Minibinder variants against a Pooideae peptidase C1A protein

The target is the peptidase C1A papain C-terminal domain-containing protein from Pooideae.

Target sequence: DALEKAVAKQPVIVRLQGTTDLLNYKGGIMDYETLPEETKRHAVLIVGYGTDPDGVKYWRFKNSWGEGWGKGGFGRIRRHVADKRGVLGIFMKPGLYPVLNI

Starting binder: QPPPDAGTPAGRFRQREARRIRREHRQARRNLRRDPRNLGRRLIDILTDTAYVLDIVDGNPRLLRQVLRSNMRVVRVVAAEERAQRRQ

All structures and effects on binding described here come from computation, not from experiment.

Step 1. Changing binder Leu43 to Glu is predicted to be severely damaging. In the starting design this leucine, on helix 2, rests against target Pro11, whereas the glutamate variant cannot be placed reliably on the target. A charged group is probably a poor partner for the nonpolar proline ring. Leu43 stays.

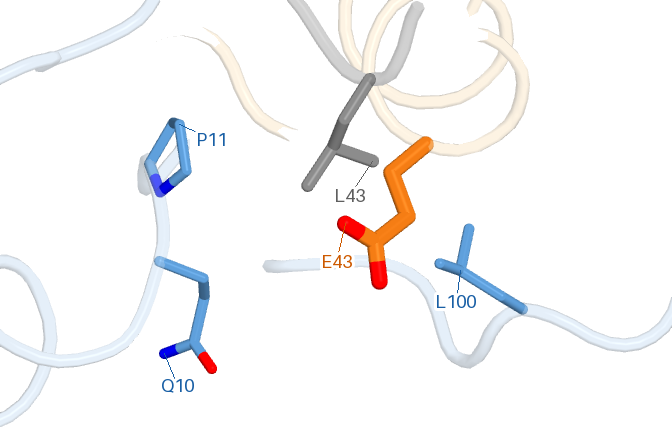
Binder Leu43 to Glu, with the old side chain in gray, the new one in orange, and target Gln10, Pro11 and Leu100 in blue. In every panel, a dashed line is a polar contact in that particular model; only those that persist from model to model count as bonds in the text.

Step 2. With Asp55 to Leu, on helix 2, the binder ranks far worse. The aspartate lies against target His42 and Ala43, hydrogen bonding to the histidine and to the alanine's backbone. A leucine side chain can make neither bond, which may be why no dependable binding arrangement emerges. Asp55 is retained.

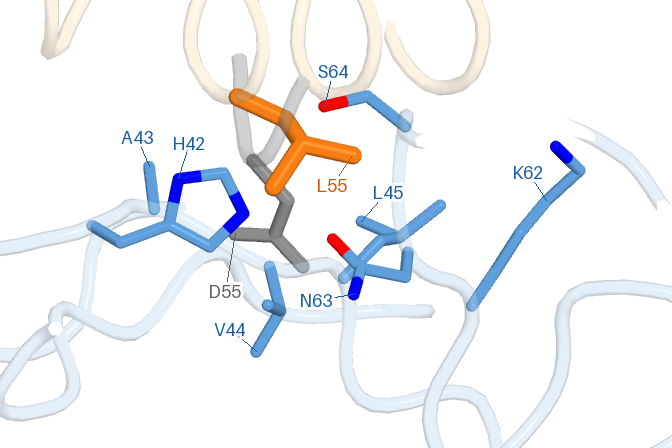
Asp55 to Leu, with the old binder overlaid on the new pose, near target His42 through Leu45 and Lys62 through Ser64.

Step 3. Leu68 to Met, on binder helix 3, leaves predicted affinity about the same. The leucine has no consistent contact with the target at this stage, while methionine reaches target Leu96. The added nonpolar contact brings no evident benefit, and the starting design remains the running best.

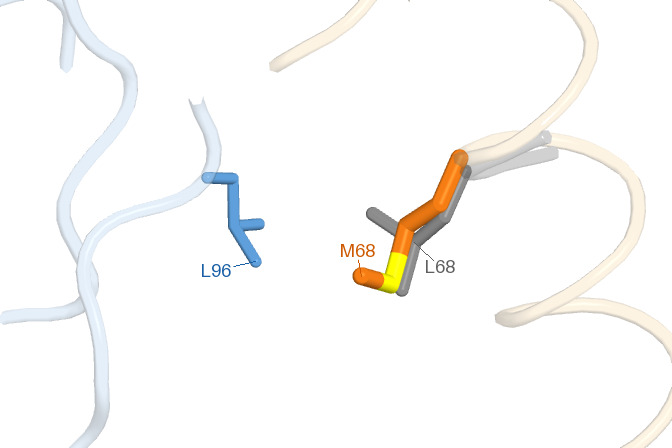
Leu68 to Met beside target Leu96.

Step 4. The modelled interaction gets much weaker on changing binder Leu47 to Val. From helix 2, the leucine contacts target Pro11 and Leu45; with valine, the binder's placement becomes uncertain. Valine is also hydrophobic, but it is shorter and branches next to the backbone, so it probably fails to fill this space. It is not kept.

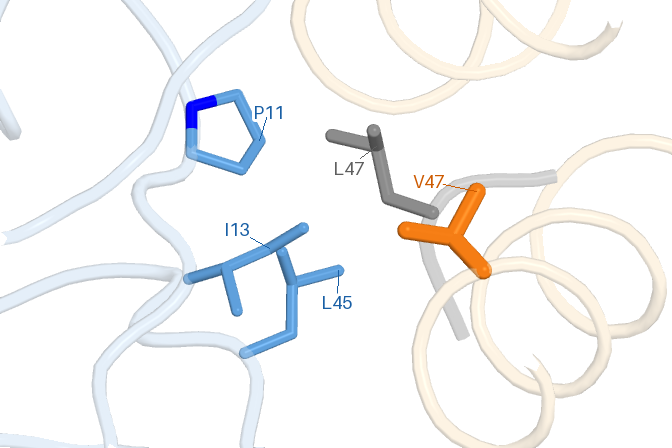
Leu47 to Val with target Pro11, Ile13 and Leu45.

Step 5. Binder Leu64 to Trp is predicted to be tolerated, with little change in rank. The helix 3 leucine only grazes target Arg15, while the broad tryptophan ring lies against it. Binder Ile44 also trades a contact with target Lys62 for one with target Val47. These changes yield no net advantage, so Leu64 stays.

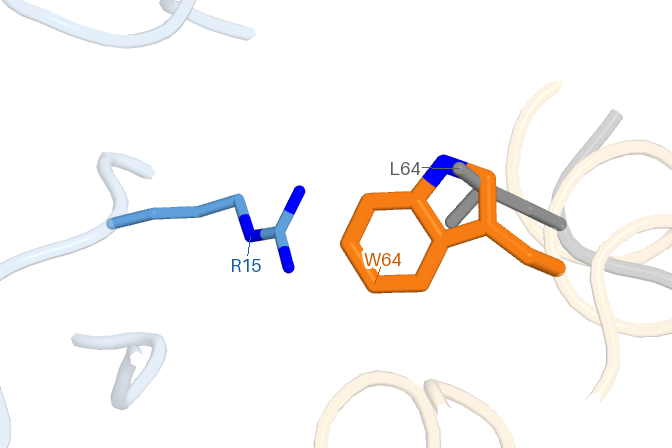
Leu64 to Trp next to target Arg15.

Step 6. Met72 to Asn, on binder helix 3, ranks better and is carried forward. Both side chains make only glancing contact with target Pro98. Elsewhere, binder Ile44 gains target Pro11 and loses target Lys62. A small polar residue may suit a lightly buried position better than methionine, but the contacts do not clearly explain the gain.

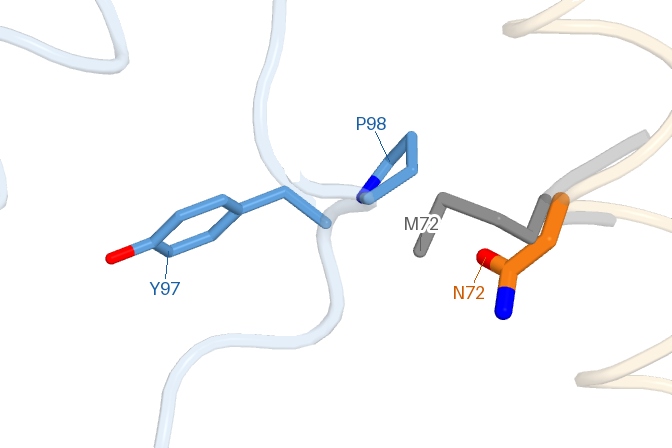
Met72 to Asn near target Tyr97 and Pro98.

Step 7. Binder Thr50 to Ile is predicted to diminish binding relative to the new running best. Either residue meets target Ile13 from helix 2, but the binder shifts. Its Leu47 gains target Pro98, its Leu54 gains target Ala43, and its Arg76 forms a backbone-to-backbone hydrogen bond with target Val99, while its Ile44 loses target Pro11. The bulkier side chain may force a less favorable fit despite the added contacts. Thr50 remains.

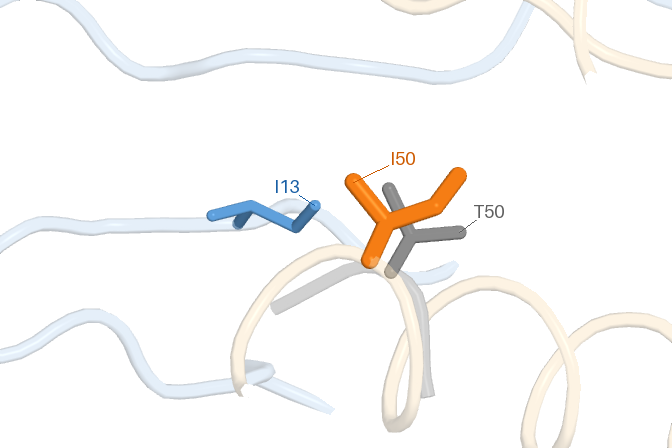
Thr50 to Ile beside target Ile13.

Step 8. Predicted affinity is higher with Gly40 to Arg, on binder helix 2. Glycine makes no lasting target contact, whereas arginine hydrogen bonds to the backbone of target Val47. This bond, perhaps helped by arginine's greater preference for helices, appears to outweigh the loss of packing between binder Asp55 and target Ala43. Arg40 joins Asn72 in the running best.

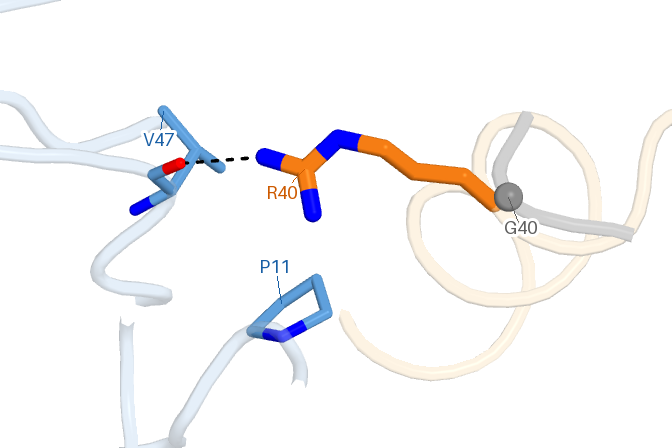
Gly40 to Arg with target Pro11 and Val47.

Step 9. The binder ranks worse with Asn71 to Leu, on helix 3. Both residues merely brush target Ile13, so the extra hydrophobic surface adds no real packing. Neighboring binder Asn72, which by now sits against target Pro98, loses that contact, and this may contribute to the decline. Asn71 is kept.

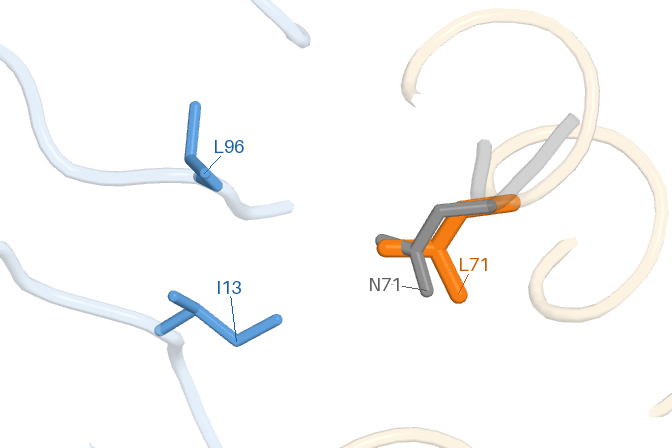
Asn71 to Leu near target Ile13 and Leu96.

Step 10. Binder Leu68 to Pro makes the modelled interaction far weaker. In the running best the leucine now contacts target Leu96, but the proline variant has no trustworthy position on the target. Since methionine is tolerated here in step 3, the likely cause is distortion of helix 3 by proline, which lacks a backbone hydrogen bond donor. Leu68 stays.

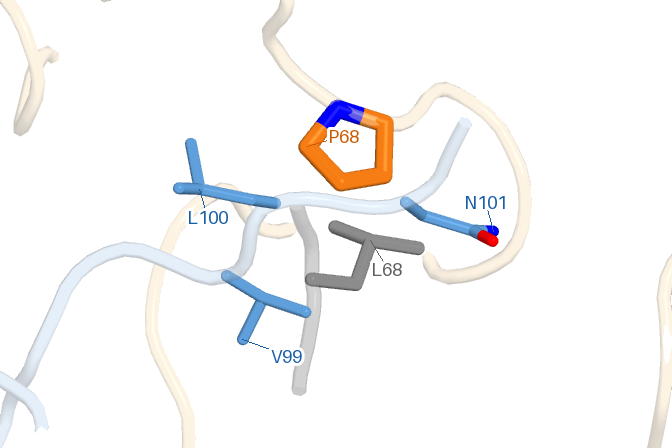
Leu68 to Pro, with the old binder superimposed on the new pose, near target Val99, Leu100 and Asn101.

Step 11. Thr48 to Lys, on binder helix 2, lowers predicted affinity. Threonine sits against target Ser64, while lysine only skims target Leu45 and Lys62, whose like charge may repel it. Binder Asp58 gains a hydrogen bond to the backbone of target Arg41, and binder Leu64 meets target Arg15, but binder Ile44 and Asn72 lose target Val47 and Pro98, respectively. The substitution is dropped.

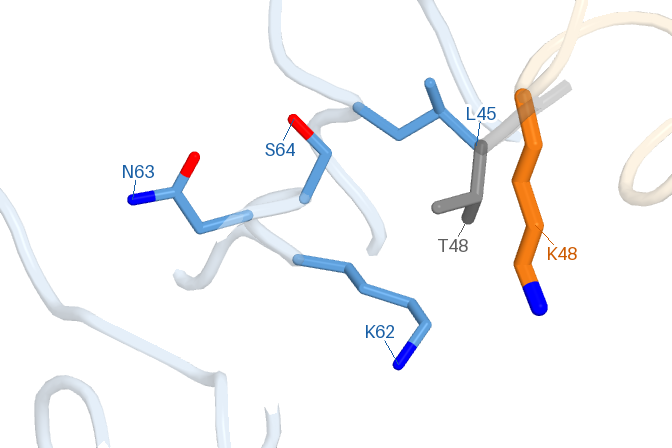
Thr48 to Lys with target Leu45, Lys62, Asn63 and Ser64.

Step 12. Binder Leu47 to Met is predicted to boost binding greatly. Methionine contacts target Pro11, Ile13 and Leu45, just as leucine does in the running best. The new contacts appear on helix 3, where binder Arg76 and Arg83 hydrogen bond to the backbones of target Val99 and Asn101, and binder Ala79 meets target Leu100. The flexible, unbranched side chain may fit the hydrophobic patch in a way that lets helix 3 settle closer. Met47 is carried forward.

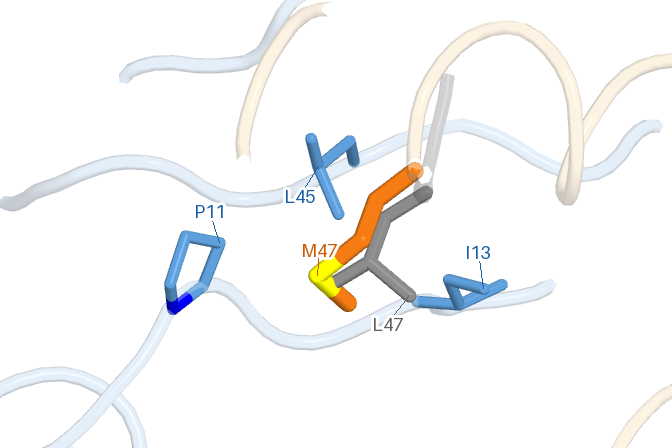
Leu47 to Met among target Pro11, Ile13 and Leu45.

Step 13. Asp55 to Leu, now in the binder carrying Met47, again ranks far worse. Leucine still touches target His42, but both hydrogen bonds and the packing against target Ala43 disappear. Binder Ala51 gains target Ile13, while binder Ala79 loses target Leu100. The improved interface apparently still depends on polar bonding here, and Asp55 stays.

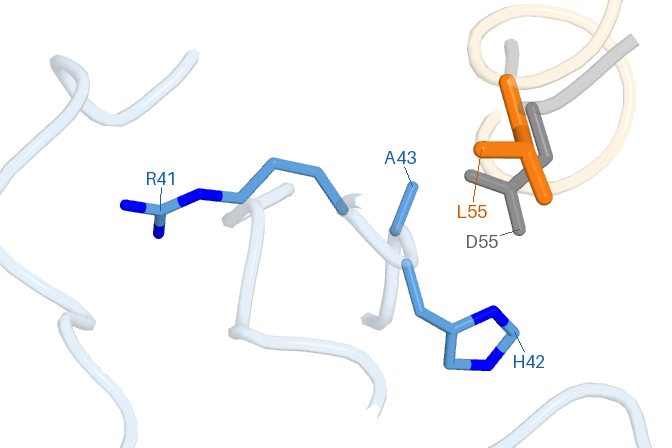
Asp55 to Leu beside target Arg41, His42 and Ala43.

Step 14. Predicted affinity is much lower after binder Leu43 to Ser. The small polar serine fails to maintain leucine's contact with target Pro11, and binder Arg76, Ala79 and Arg83 lose their hold on target Val99 through Asn101. Together with step 1, this suggests that a sizeable nonpolar residue here helps seat the whole binder. Leu43 is retained.

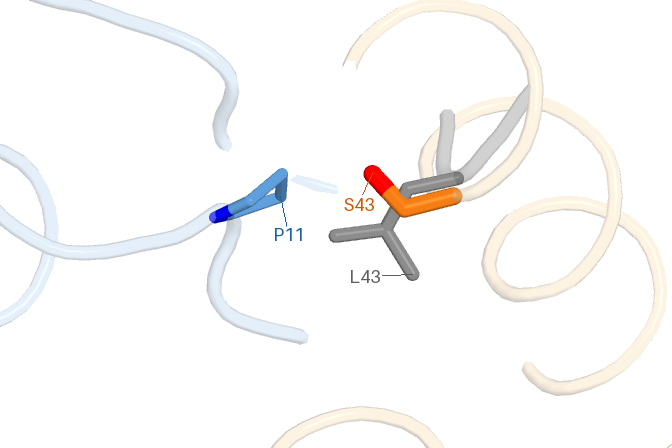
Leu43 to Ser next to target Pro11.

Step 15. Binder Thr48 to Ile is predicted to be highly damaging. Isoleucine keeps threonine's current contacts with target Lys62 and Ser64 and adds target Leu45, while binder Asp58 gains a salt bridge to target Arg15. However, binder Ala51 and Ala79 lose target Val44 and Leu100, and binder Arg76 loses its bond to target Val99. As with lysine, a larger residue lacking the hydroxyl seems to unsettle the surrounding fit. Thr48 remains.

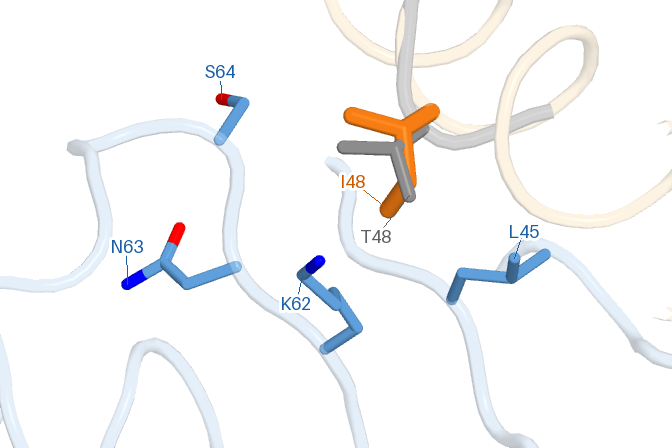
Thr48 to Ile among target Leu45, Lys62, Asn63 and Ser64.

Step 16. The modelled interaction is essentially unchanged by Tyr52 to Ala, on binder helix 2. Each residue has only marginal contact with target Ser64, so the aromatic ring seems to contribute little. The running best keeps Tyr52.

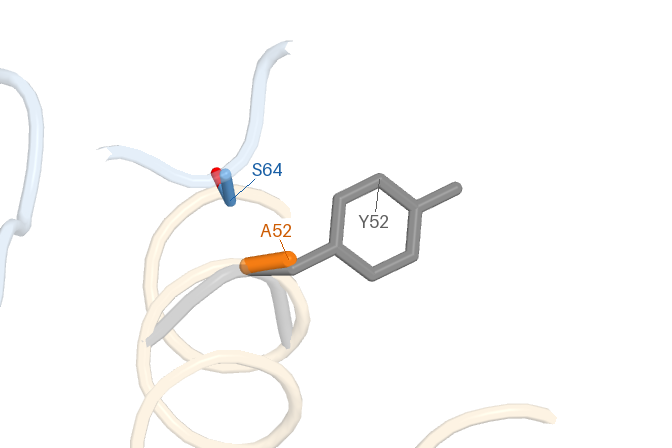
Tyr52 to Ala near target Ser64.

Step 17. Binder Asp55 to Asn ranks about level with the running best. Asparagine preserves the packing and both hydrogen bonds with target His42 and Ala43. Binder Arg83 gains contact with target Ile102, while binder Arg76 loses its bond to target Val99. Set against the leucine variants, this suggests that hydrogen bonding matters more here than negative charge. Asp55 stays.

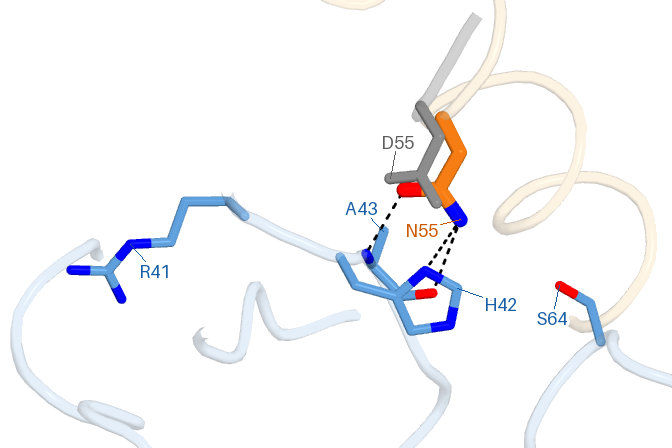
Asp55 to Asn with target Arg41, His42, Ala43 and Ser64.

The best design overall comes from step 12 and combines Gly40 to Arg, Leu47 to Met and Met72 to Asn. It ranks far better than the start, and its interface is predicted with confidence.

Final binder: QPPPDAGTPAGRFRQREARRIRREHRQARRNLRRDPRNLRRRLIDIMTDTAYVLDIVDGNPRLLRQVLRSNNRVVRVVAAEERAQRRQ

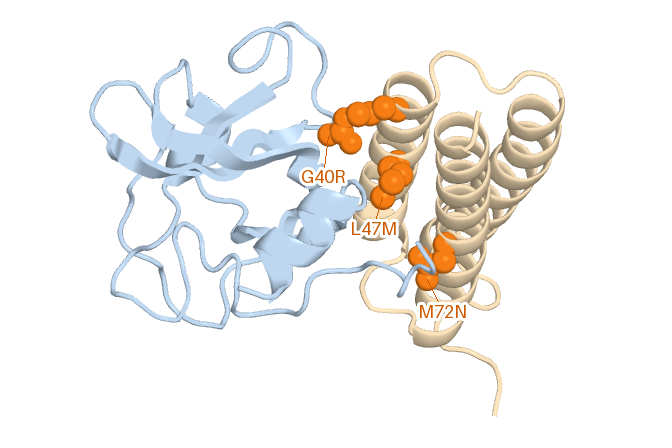
The final complex, with the target in pale blue, the binder in pale orange and side chains that differ from the start as orange spheres.

The predictions favor a binder whose helix 2 covers the nonpolar surface around target Pro11, Ile13 and Leu45. Binder position 43 calls for a substantial hydrophobic residue such as leucine, and position 47 does best with methionine. Binder Ile44, Ala51 and Leu54 complete this face, though none is varied. Polar anchors flank it: binder Arg40 bonds to the backbone of target Val47, and aspartate or asparagine at binder position 55 bonds to target His42 and Ala43. Compact threonine is preferred at binder positions 48 and 50.

Helix 3 follows the target loop from Leu96 to Asn101, with asparagine favored at binder positions 71 and 72, and binder Arg76 and Arg83 bonding to the loop's backbone. Within the binder, the predictions argue against glutamate or serine at 43, valine at 47, lysine or isoleucine at 48, isoleucine at 50, leucine at 55 or 71, and proline at 68. They favor keeping both helices well seated over simply adding local contacts.